# Supplementary Note: Computed effects of mutations in a nanobody directed at a bacterial ACT domain-containing protein

The target is an ACT domain-containing protein from Bacteria.

Target sequence, numbered sequentially: MPKTTQLTLTLESKPGVLAKISQALAGAGVNITAICAAETAGRGKIRMVVSDPARAKEALTAAKLRCGEEPALMVTLEDRPGALARVAEKLAAAKINIKCAYATTGGMGGSTTVVLSVSNVDKAASVLGV

Starting nanobody, also numbered sequentially along the chain: QVQLQESGGGLVQPGGSLRLSCAASGDVSRILAVGWYRQAPGHQRELVAVKTNGLPAEYTESVKGRFTISRDNARKMVYLQMNSLKPEDTAVYYCNAEIFVARGNVIVLKNYWGQGTQVTVSS

Predicted structure:
């Protein structure tokens, strides 16, 4: 079953946090493929897909940044708006919450790739027929 | 690879009916959704109807109550029943199937299209 490793960090929301994360990853030669940074009640939640999750975790640990992992779905859409709506509606009908959806640029030539952080990745993949 | 072939188009008077058929062949086991789109000369292709597995059918506003999409999985067929046809419905109608496939750790939503069937509504 196709799943993508998503790294997660929960941090106090303050200036410079993303710069610190980016610098740690750059120092380890790890590219950020996609990232979403969101804030709720003064706490930051960062979700990202990177070129080398294991090396990324090592670099973040060395920088004293606590990092988790969770599986996510990476879905490439050839036609944009209608396709995502159908995917989202299908997941909603199965009572699968989309916690975060974020896109990456420069993907597979003329298409858009979306990372879906969902409450149950295995069920989501099954519902989509993968 | 999926192949789609439409049939059932033709010339019909306003108020008339047509039933479009779409035969699907190849690996159709992972179809997420089937749909009908239409394109009039000089216009963009527009959605007419879509049926996502496990969800109610959805229709563009101008055809609600007049058109019905249905699917027969055993026969690998998709249908569009078109009633109360109007001159504005004149277009080439295309069958579409959306299928998720895996490419490594990434899921790709592939779209497959038929070649289209002409529907002409004129007095």
């Amino acid at each position: 079953m196709p799943k993508t490793t998503q790294l997660t960090l929960t941090l106090e929301s303050k200036p410079g946090v993303l710069a610190k994360i980016s610098q740690a990853l750059a120092g380890a030669g790890v590219n950020i493929t996609a990232i979403c940074a969101a804030e709720t009640a003064g706490r930051g939640k960062i979700r990202m897909v990177v070129s080398d999750p294991a090396r990324a975790k090592e670099a973040l640990t060395a920088a004293k940044l606590r990092c988790g992992e969770e599986p996510a779905l990476m879905v490439t859409l050839e036609d944009r708006p209608g396709a995502l709506a159908r995917v989202a509606e299908k997941l909603a009908a199965a009572k699968i919450n989309i916690k975060c959806a974020y896109a990456t640029t420069g993907g597979m030539g003329g298409s858009t790739t979306v990372v879906l952080s969902v409450s149950n990745v295995d069920k989501a993949a099954s519902v989509l027929g993968v | 690879q999926v192949q789609l072939q439409e049939s059932g188009g033709g010339l019909v008077q306003p108020g008339g009916s047509l039933r479009l058929s779409c035969a699907a062949s190849g690996d159709v086991s992972r179809i997420l959704a089937v749909g009908w789109y239409r394109q009039a000369p000089g216009h963009q292709r527009e959605l007419v109807a879509v049926k996502t597995n496990g969800l109610p059918a959805e229709y563009t506003e101008s055809v609600k109550g007049r058109f019905t999409i249905s699917r027969d999985n055993a026969r690998k067929m998709v249908y569009l029943q078109m009633n109360s046809l109007k001159p504005e419905d004149t277009a080439v109608y295309y069958c579409n199937a959306e299928i998720f496939v895996a490419r490594g750790n990434v899921i790709v939503l592939k779209n497959y299209w038929g070649q289209g069937t002409q529907v002409t509504v004129s007095s």

No experiment stands behind this note: the structures and the effects on binding alike are computed by a model, not measured.

1. The first mutant carries F100Y, in CDR3 of the nanobody, and is favored by the calculation over the starting sequence. In the starting model, F100 lies against the target's V75, V87, L128 and V130, a greasy patch formed by a strand, two helices and a loop. Y100 keeps V87 and L128, gives up V75 and V130, and gains the aliphatic part of K90. The nearby V108 also loses its contact with the target's T76. A plausible reason for the gain is that tyrosine stays aromatic while its hydroxyl tolerates the more polar surroundings near K90. The mutation is kept, so the parent sequence now has Y100.

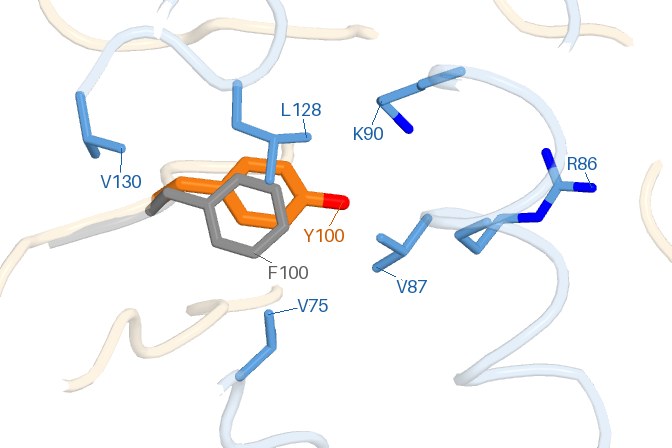
Close-up of F100Y, with the old side chain in gray, the new one in orange and the target's residues, including V87, K90 and L128, in blue. In every panel, a dashed line is a polar contact in that particular model; the text goes by what most predictions agree on, which may be fewer bonds.

2. The second mutant adds L32F, in CDR1, and is predicted to bind far worse than the parent sequence. L32 rests on the target's K90 and L128, at the junction of two helices. With F32, the model no longer settles on a reliable placement of the nanobody, so there are no new contacts to interpret. Phenylalanine is larger than leucine but equally hydrophobic, and nothing in the old contacts explains so large a loss. The parent sequence keeps L32.

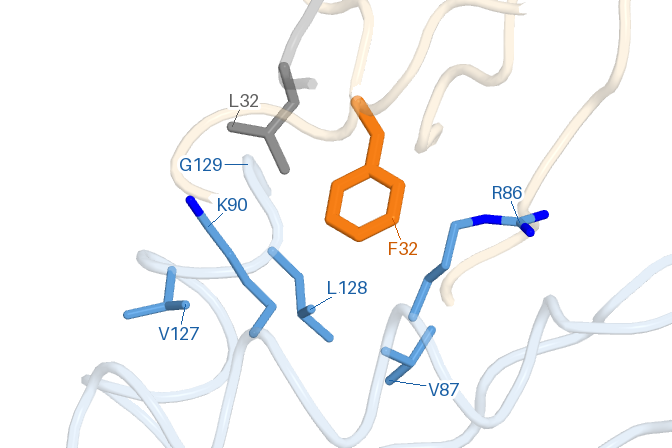
Close-up of L32F, with the target's R86, K90 and L128 among the residues drawn.

3. The third mutant combines L55M in CDR2 with I107L in CDR3, and the pair is strongly disfavored by the calculation. In the parent sequence, L55 packs against K90, A93 and A94 on a target helix. I107 is more deeply engaged: its side chain meets P2, L73, V75 and V130, while its backbone pairs with the backbone of M74 and T76 in a target strand. Neither new residue has a dependable modelled position. Both mutations swap one hydrophobic side chain for another of similar size, so a change of shape may matter, but the pair cannot show which is responsible. Neither mutation is kept.

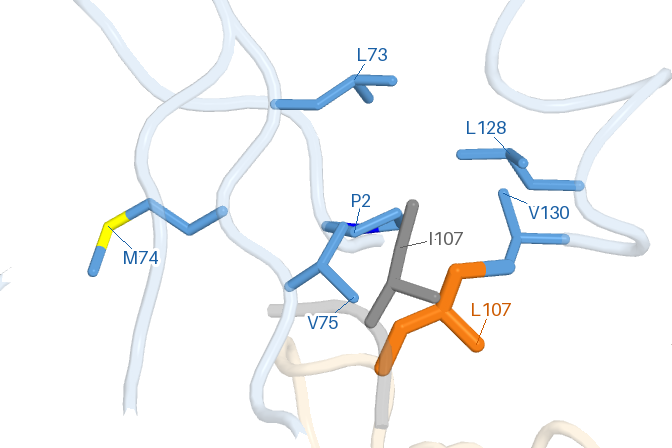
Close-up of I107L, with the target's P2, L73, V75 and V130 among the residues drawn.

4. The fourth mutant carries T52I, in CDR2, and is expected to be a much weaker binder than the parent sequence. T52 makes a modest contact with the target's K90. Isoleucine is bulkier and lacks the hydroxyl, yet the parent's contacts show no hydrogen bond from T52 that would be lost. The predicted complex becomes ill-defined, and the old contact alone does not account for that. T52 stays.

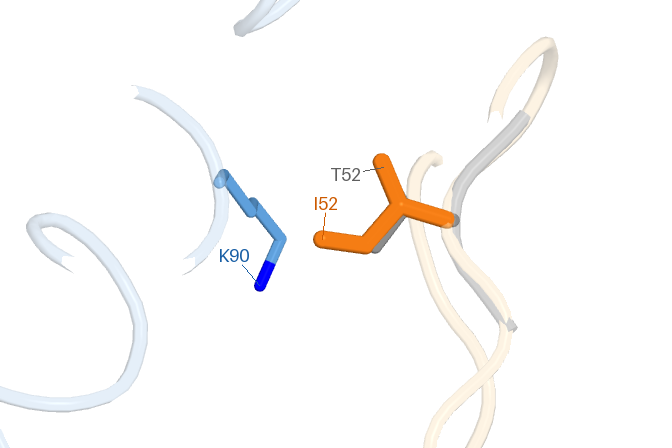
Close-up of T52I, the mutant laid onto the parent's pose, with the target's K90 drawn.

5. The fifth mutant joins L32W in CDR1 to I107L in CDR3, and a large predicted loss follows. L32 packs on K90 and L128; I107 fills the patch made by P2, L73, V75 and V130 and pairs through its backbone with M74 and T76. Once both are replaced, no trustworthy arrangement emerges from the model. Tryptophan is much larger than leucine, which could strain the contact with the helices, but I107L changes at the same time and the effects cannot be separated. The parent sequence is unchanged.

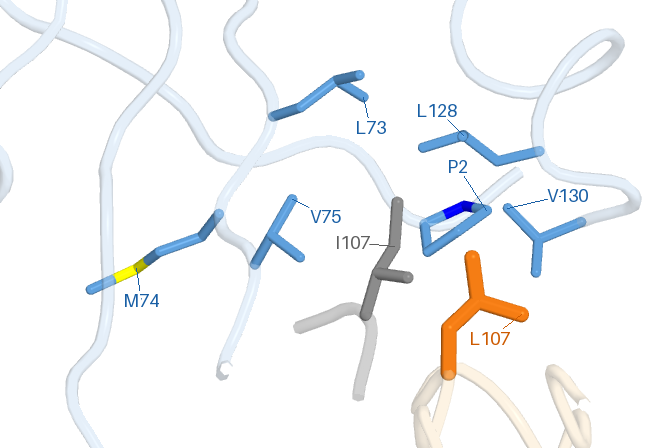
Close-up of I107L, the mutant laid onto the parent's pose, with the target's L73, V75 and V130 among the residues drawn.

6. The sixth mutant carries E58R, in CDR2, and is heavily disfavored. E58 sits near the target's E89, a pairing of like charges that looks unfavorable on paper. Arginine would reverse the charge and might be expected to suit E89 better, yet the model loses its confident placement of the complex. Simple electrostatics therefore points the wrong way here, and the contacts offer no replacement explanation. E58 remains in the parent sequence.

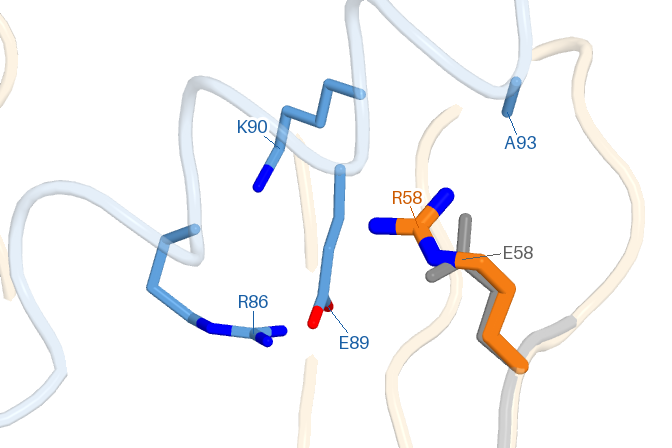
Close-up of E58R, the mutant laid onto the parent's pose, with the target's R86, E89, K90 and A93 drawn.

7. The seventh mutant pairs L32F in CDR1 with L109E in CDR3, and together they are predicted to bind better than the parent sequence. F32 now packs on R86 as well as K90 and L128. At position 109, the backbone pairing with T76 and the packing on L77 persist, while the glutamate side chain adds a hydrogen bond to the backbone of E78 and a salt bridge with R80. Elsewhere, Y100 gains L77 and I107 gains L128, though L55 loses K90. The opposite charges of E109 and R80 probably help. L32F is strongly disfavored without L109E, so its value appears to depend on context; L109E has not been tried by itself. Both mutations enter the parent sequence.

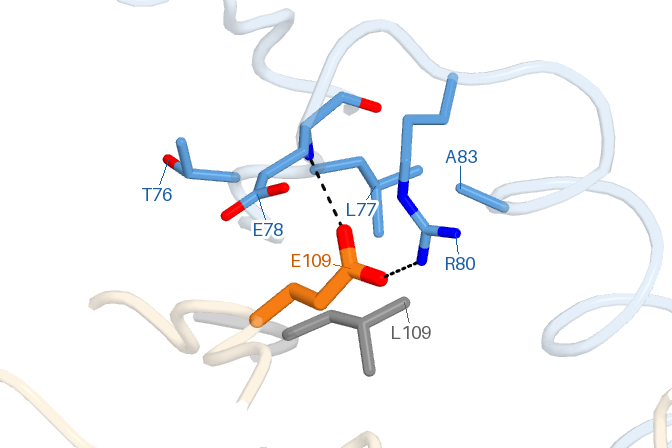
Close-up of L109E, with the target's T76, L77, E78 and R80 among the residues drawn.

8. The eighth mutant carries E98R, in CDR3, and is expected to be a far weaker binder than the new parent sequence. E98 forms salt bridges with the target's R80 and R86 and also packs on R86. R98 instead finds E78, but it lies close to R80, which has the same charge. T52, A102 and V106 pick up contacts with R86, V130 and V75 respectively, while F32 loses K90 and L128, and N53 loses its backbone hydrogen bond to K90. Placing a positive charge among target arginines is the likely problem. E98 is retained.

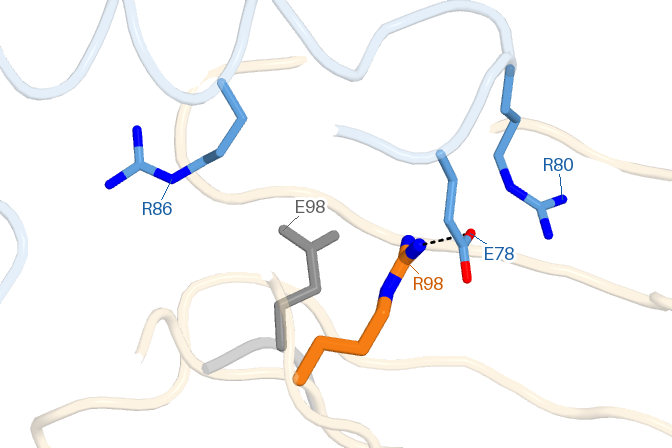
Close-up of E98R, with the target's E78, R80 and R86 drawn.

9. The ninth mutant carries T52I, in CDR2, now alongside F32, Y100 and E109, and the calculation favors it over the parent sequence. In this background T52 makes only a marginal contact with R86. I52 packs on R86, E89 and K90, covering the aliphatic portions of these helix side chains, and this added hydrophobic contact may explain the gain. The same mutation is strongly disfavored in the earlier background, so its benefit is not a property of isoleucine alone. I52 joins the parent sequence.

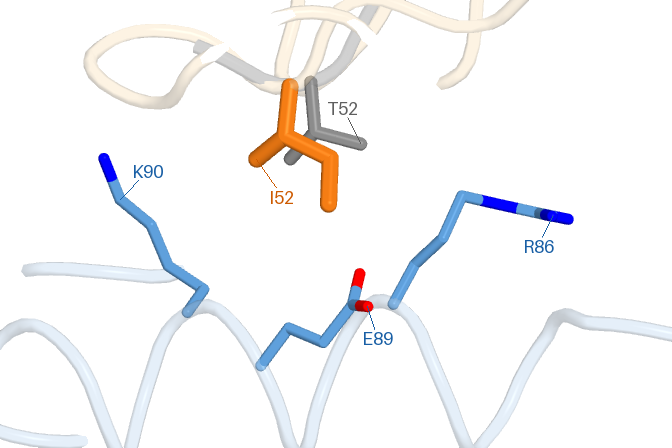
Close-up of T52I, with the target's R86, E89 and K90 drawn.

10. The tenth mutant carries F32E, in CDR1, and is predicted to bind much worse than the parent sequence. F32 packs on R86, K90 and L128. E32 gains a salt bridge with K90 and still touches L128, but its packing on R86 disappears. Other contacts shift too: Y100 loses V75 and L77, I107 loses L128, and E109 comes close to the like-charged E78. The new ion pair apparently does not repay the lost aromatic surface. F32 stays.

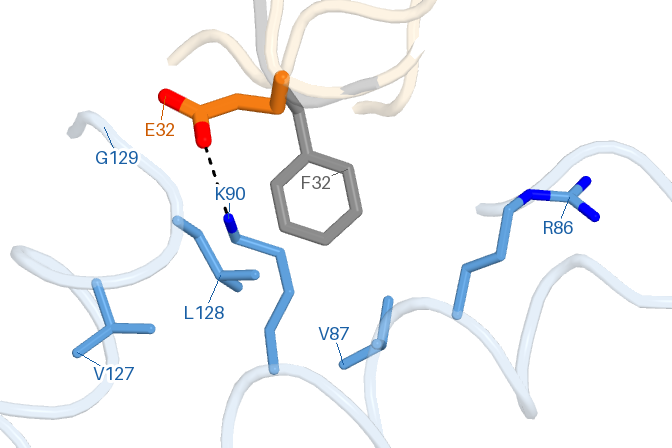
Close-up of F32E, with the target's R86, K90 and L128 among the residues drawn.

11. The eleventh mutant carries E98Y, in CDR3, and a large predicted loss results. E98 bridges R80 and R86 by charge. Y98 still packs on R86 and makes a hydrogen bond to it, but it cannot supply a negative charge. E109 switches its salt bridge from R80 to R86 and moves near E78, while Y100 loses L77 and I107 loses L128. The missing charge is a reasonable explanation, since size and aromaticity do not make up for it. The parent sequence keeps E98.

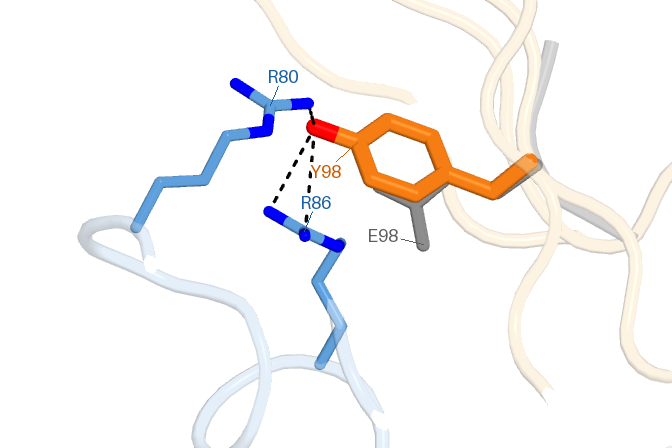
Close-up of E98Y, with the target's R80 and R86 drawn.

12. The twelfth mutant combines N105S and E109Y, both in CDR3, and is strongly disfavored. N105 packs on the target's K3, and its backbone hydrogen-bonds to T4. E109 pairs with T76 through its backbone, packs on L77, and uses its side chain to reach the backbone of E78 and the charge of R80. With both replaced, the model gives no reliable binding arrangement. Tyrosine cannot form the salt bridge with R80, which may contribute, but the role of N105S is not isolated. Both original residues remain.

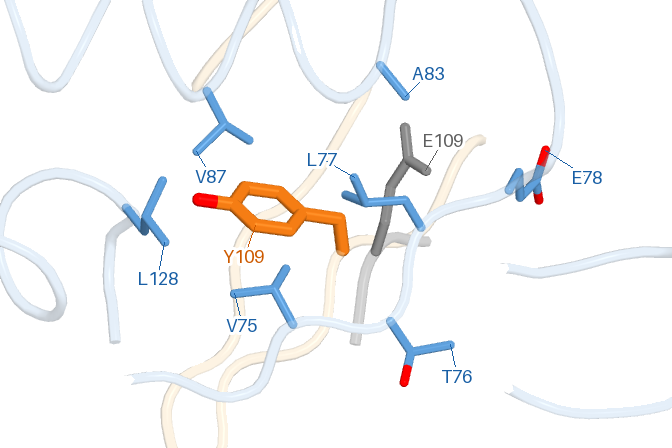
Close-up of E109Y, the mutant laid onto the parent's pose, with the target's T76, L77, E78 and R80 region represented by the first three among the residues drawn.

13. The thirteenth mutant joins Y100Q to E109T, again in CDR3, and is expected to be a far weaker binder. Y100 packs on V75, L77, V87 and L128, and E109 supplies the salt bridge with R80 along with its strand contacts. The mutant has no well-defined predicted pose. Glutamine is polar and lacks an aromatic ring, and threonine carries no charge, so either change could plausibly hurt; their shares cannot be told apart. Neither is carried forward.

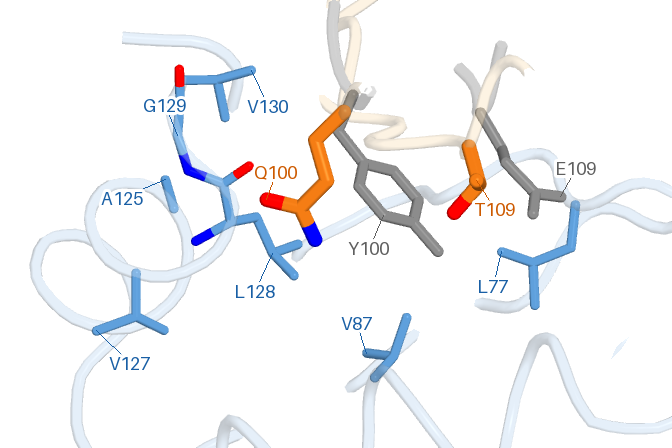
Close-up of Y100Q and E109T, the mutant laid onto the parent's pose, with the target's L77, V87 and L128 among the residues drawn.

14. The fourteenth mutant carries N111Y, at the end of CDR3, and is predicted to bind worse, by a plain rather than a large margin. N111 hydrogen-bonds to E78 and R80 and packs on E78. Y111 packs on both and hydrogen-bonds to R80 and R86, but no longer to E78. Around it, Y37 in the framework loses its hydrogen bond to R80, I107 loses L128, and E109 loses its salt bridge with R80. The bulkier tyrosine seems to disturb neighboring contacts that outweigh its own. N111 is kept.

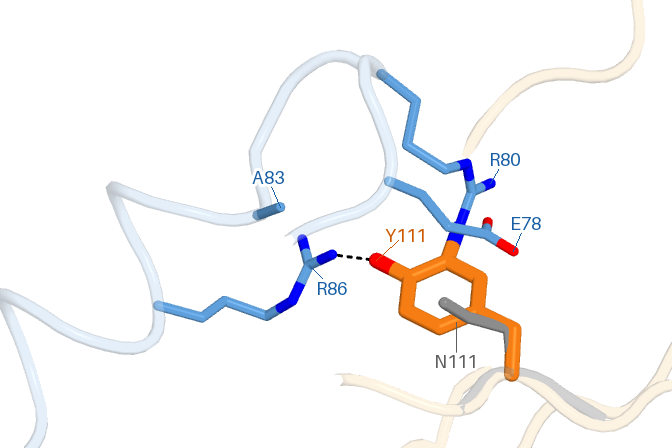
Close-up of N111Y, with the target's E78, R80 and R86 among the residues drawn.

15. The fifteenth mutant combines L55Y in CDR2 with E98L in CDR3, and the calculation disfavors it strongly. L55 packs on E89, K90 and A93, whereas Y55 retains only A93. L98 still packs on R86 but loses the salt bridges with R80 and R86. I52 gives up E89 and K90, Y100 gives up L77, and E109 nears the like-charged E78. Loss of the negative charge at position 98 is a likely contributor, though L55Y may add to the damage. The parent sequence stands.

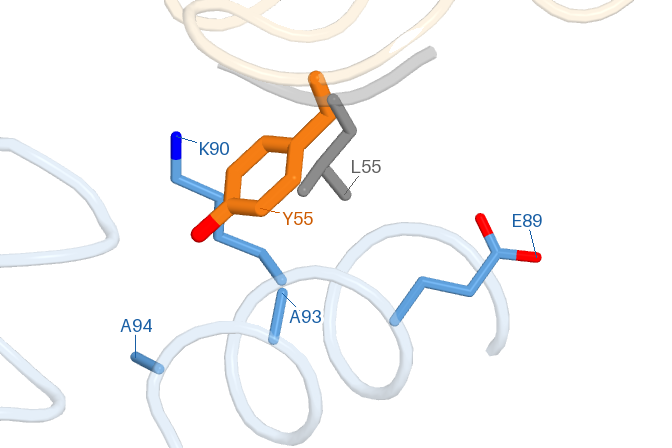
Close-up of L55Y, with the target's E89, K90, A93 and A94 drawn.

The best design overall is therefore the parent sequence established by the ninth mutant. It differs from the starting nanobody by L32F, T52I, F100Y and L109E, and is predicted to bind far better.

Final sequence: QVQLQESGGGLVQPGGSLRLSCAASGDVSRIFAVGWYRQAPGHQRELVAVKINGLPAEYTESVKGRFTISRDNARKMVYLQMNSLKPEDTAVYYCNAEIYVARGNVIVEKNYWGQGTQVTVSS

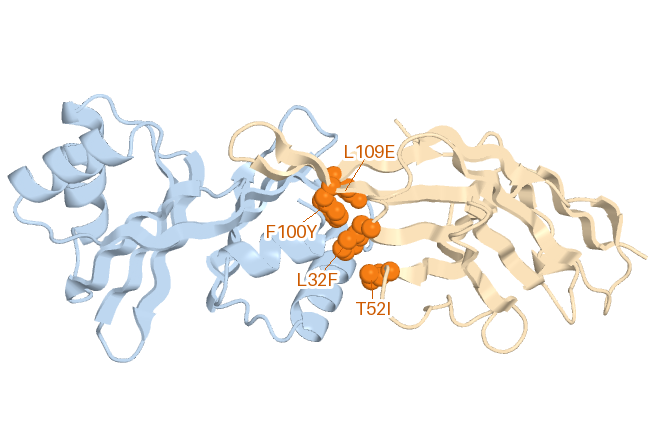
The whole final complex, with the target in pale blue, the binder in pale orange, and the side chains that differ from the start as orange spheres.

What this target wants from a binder, as far as the predictions show, is a hydrophobic core flanked by well-placed negative charge. In CDR3, I107 fills the patch around P2, L73, V75, L128 and V130 while its backbone pairs with M74 and T76; I107L appears only in failing pairs, so caution is warranted there without a firm verdict. Position 100 favors an aromatic residue, with tyrosine preferred to phenylalanine against V87 and L128. Glutamine fares badly, but only together with E109T.

The target's R80 and R86 favor acidic partners. At position 98, glutamate is preferred to arginine and tyrosine, each tested singly, and leucine also fails in a pair. Glutamate at 109 suits R80 and the edge of the strand, although its gain arrives with L32F and its replacements are tested only in pairs. N111 is favored over tyrosine.

Along the helix bearing R86, E89 and K90, the predictions favor hydrophobic cover: phenylalanine at 32 and isoleucine at 52, both only in the later backgrounds, and leucine at 55, whose replacements are never isolated. Glutamate at 32 is disfavored despite its salt bridge with K90. E58 is best left alone, even though its charge seems ill-suited to E89. The predictions thus advise against positive or neutral side chains at 98, against trading the packing at 32 for charge, and against assuming that a mutation rejected in one background will fail in another.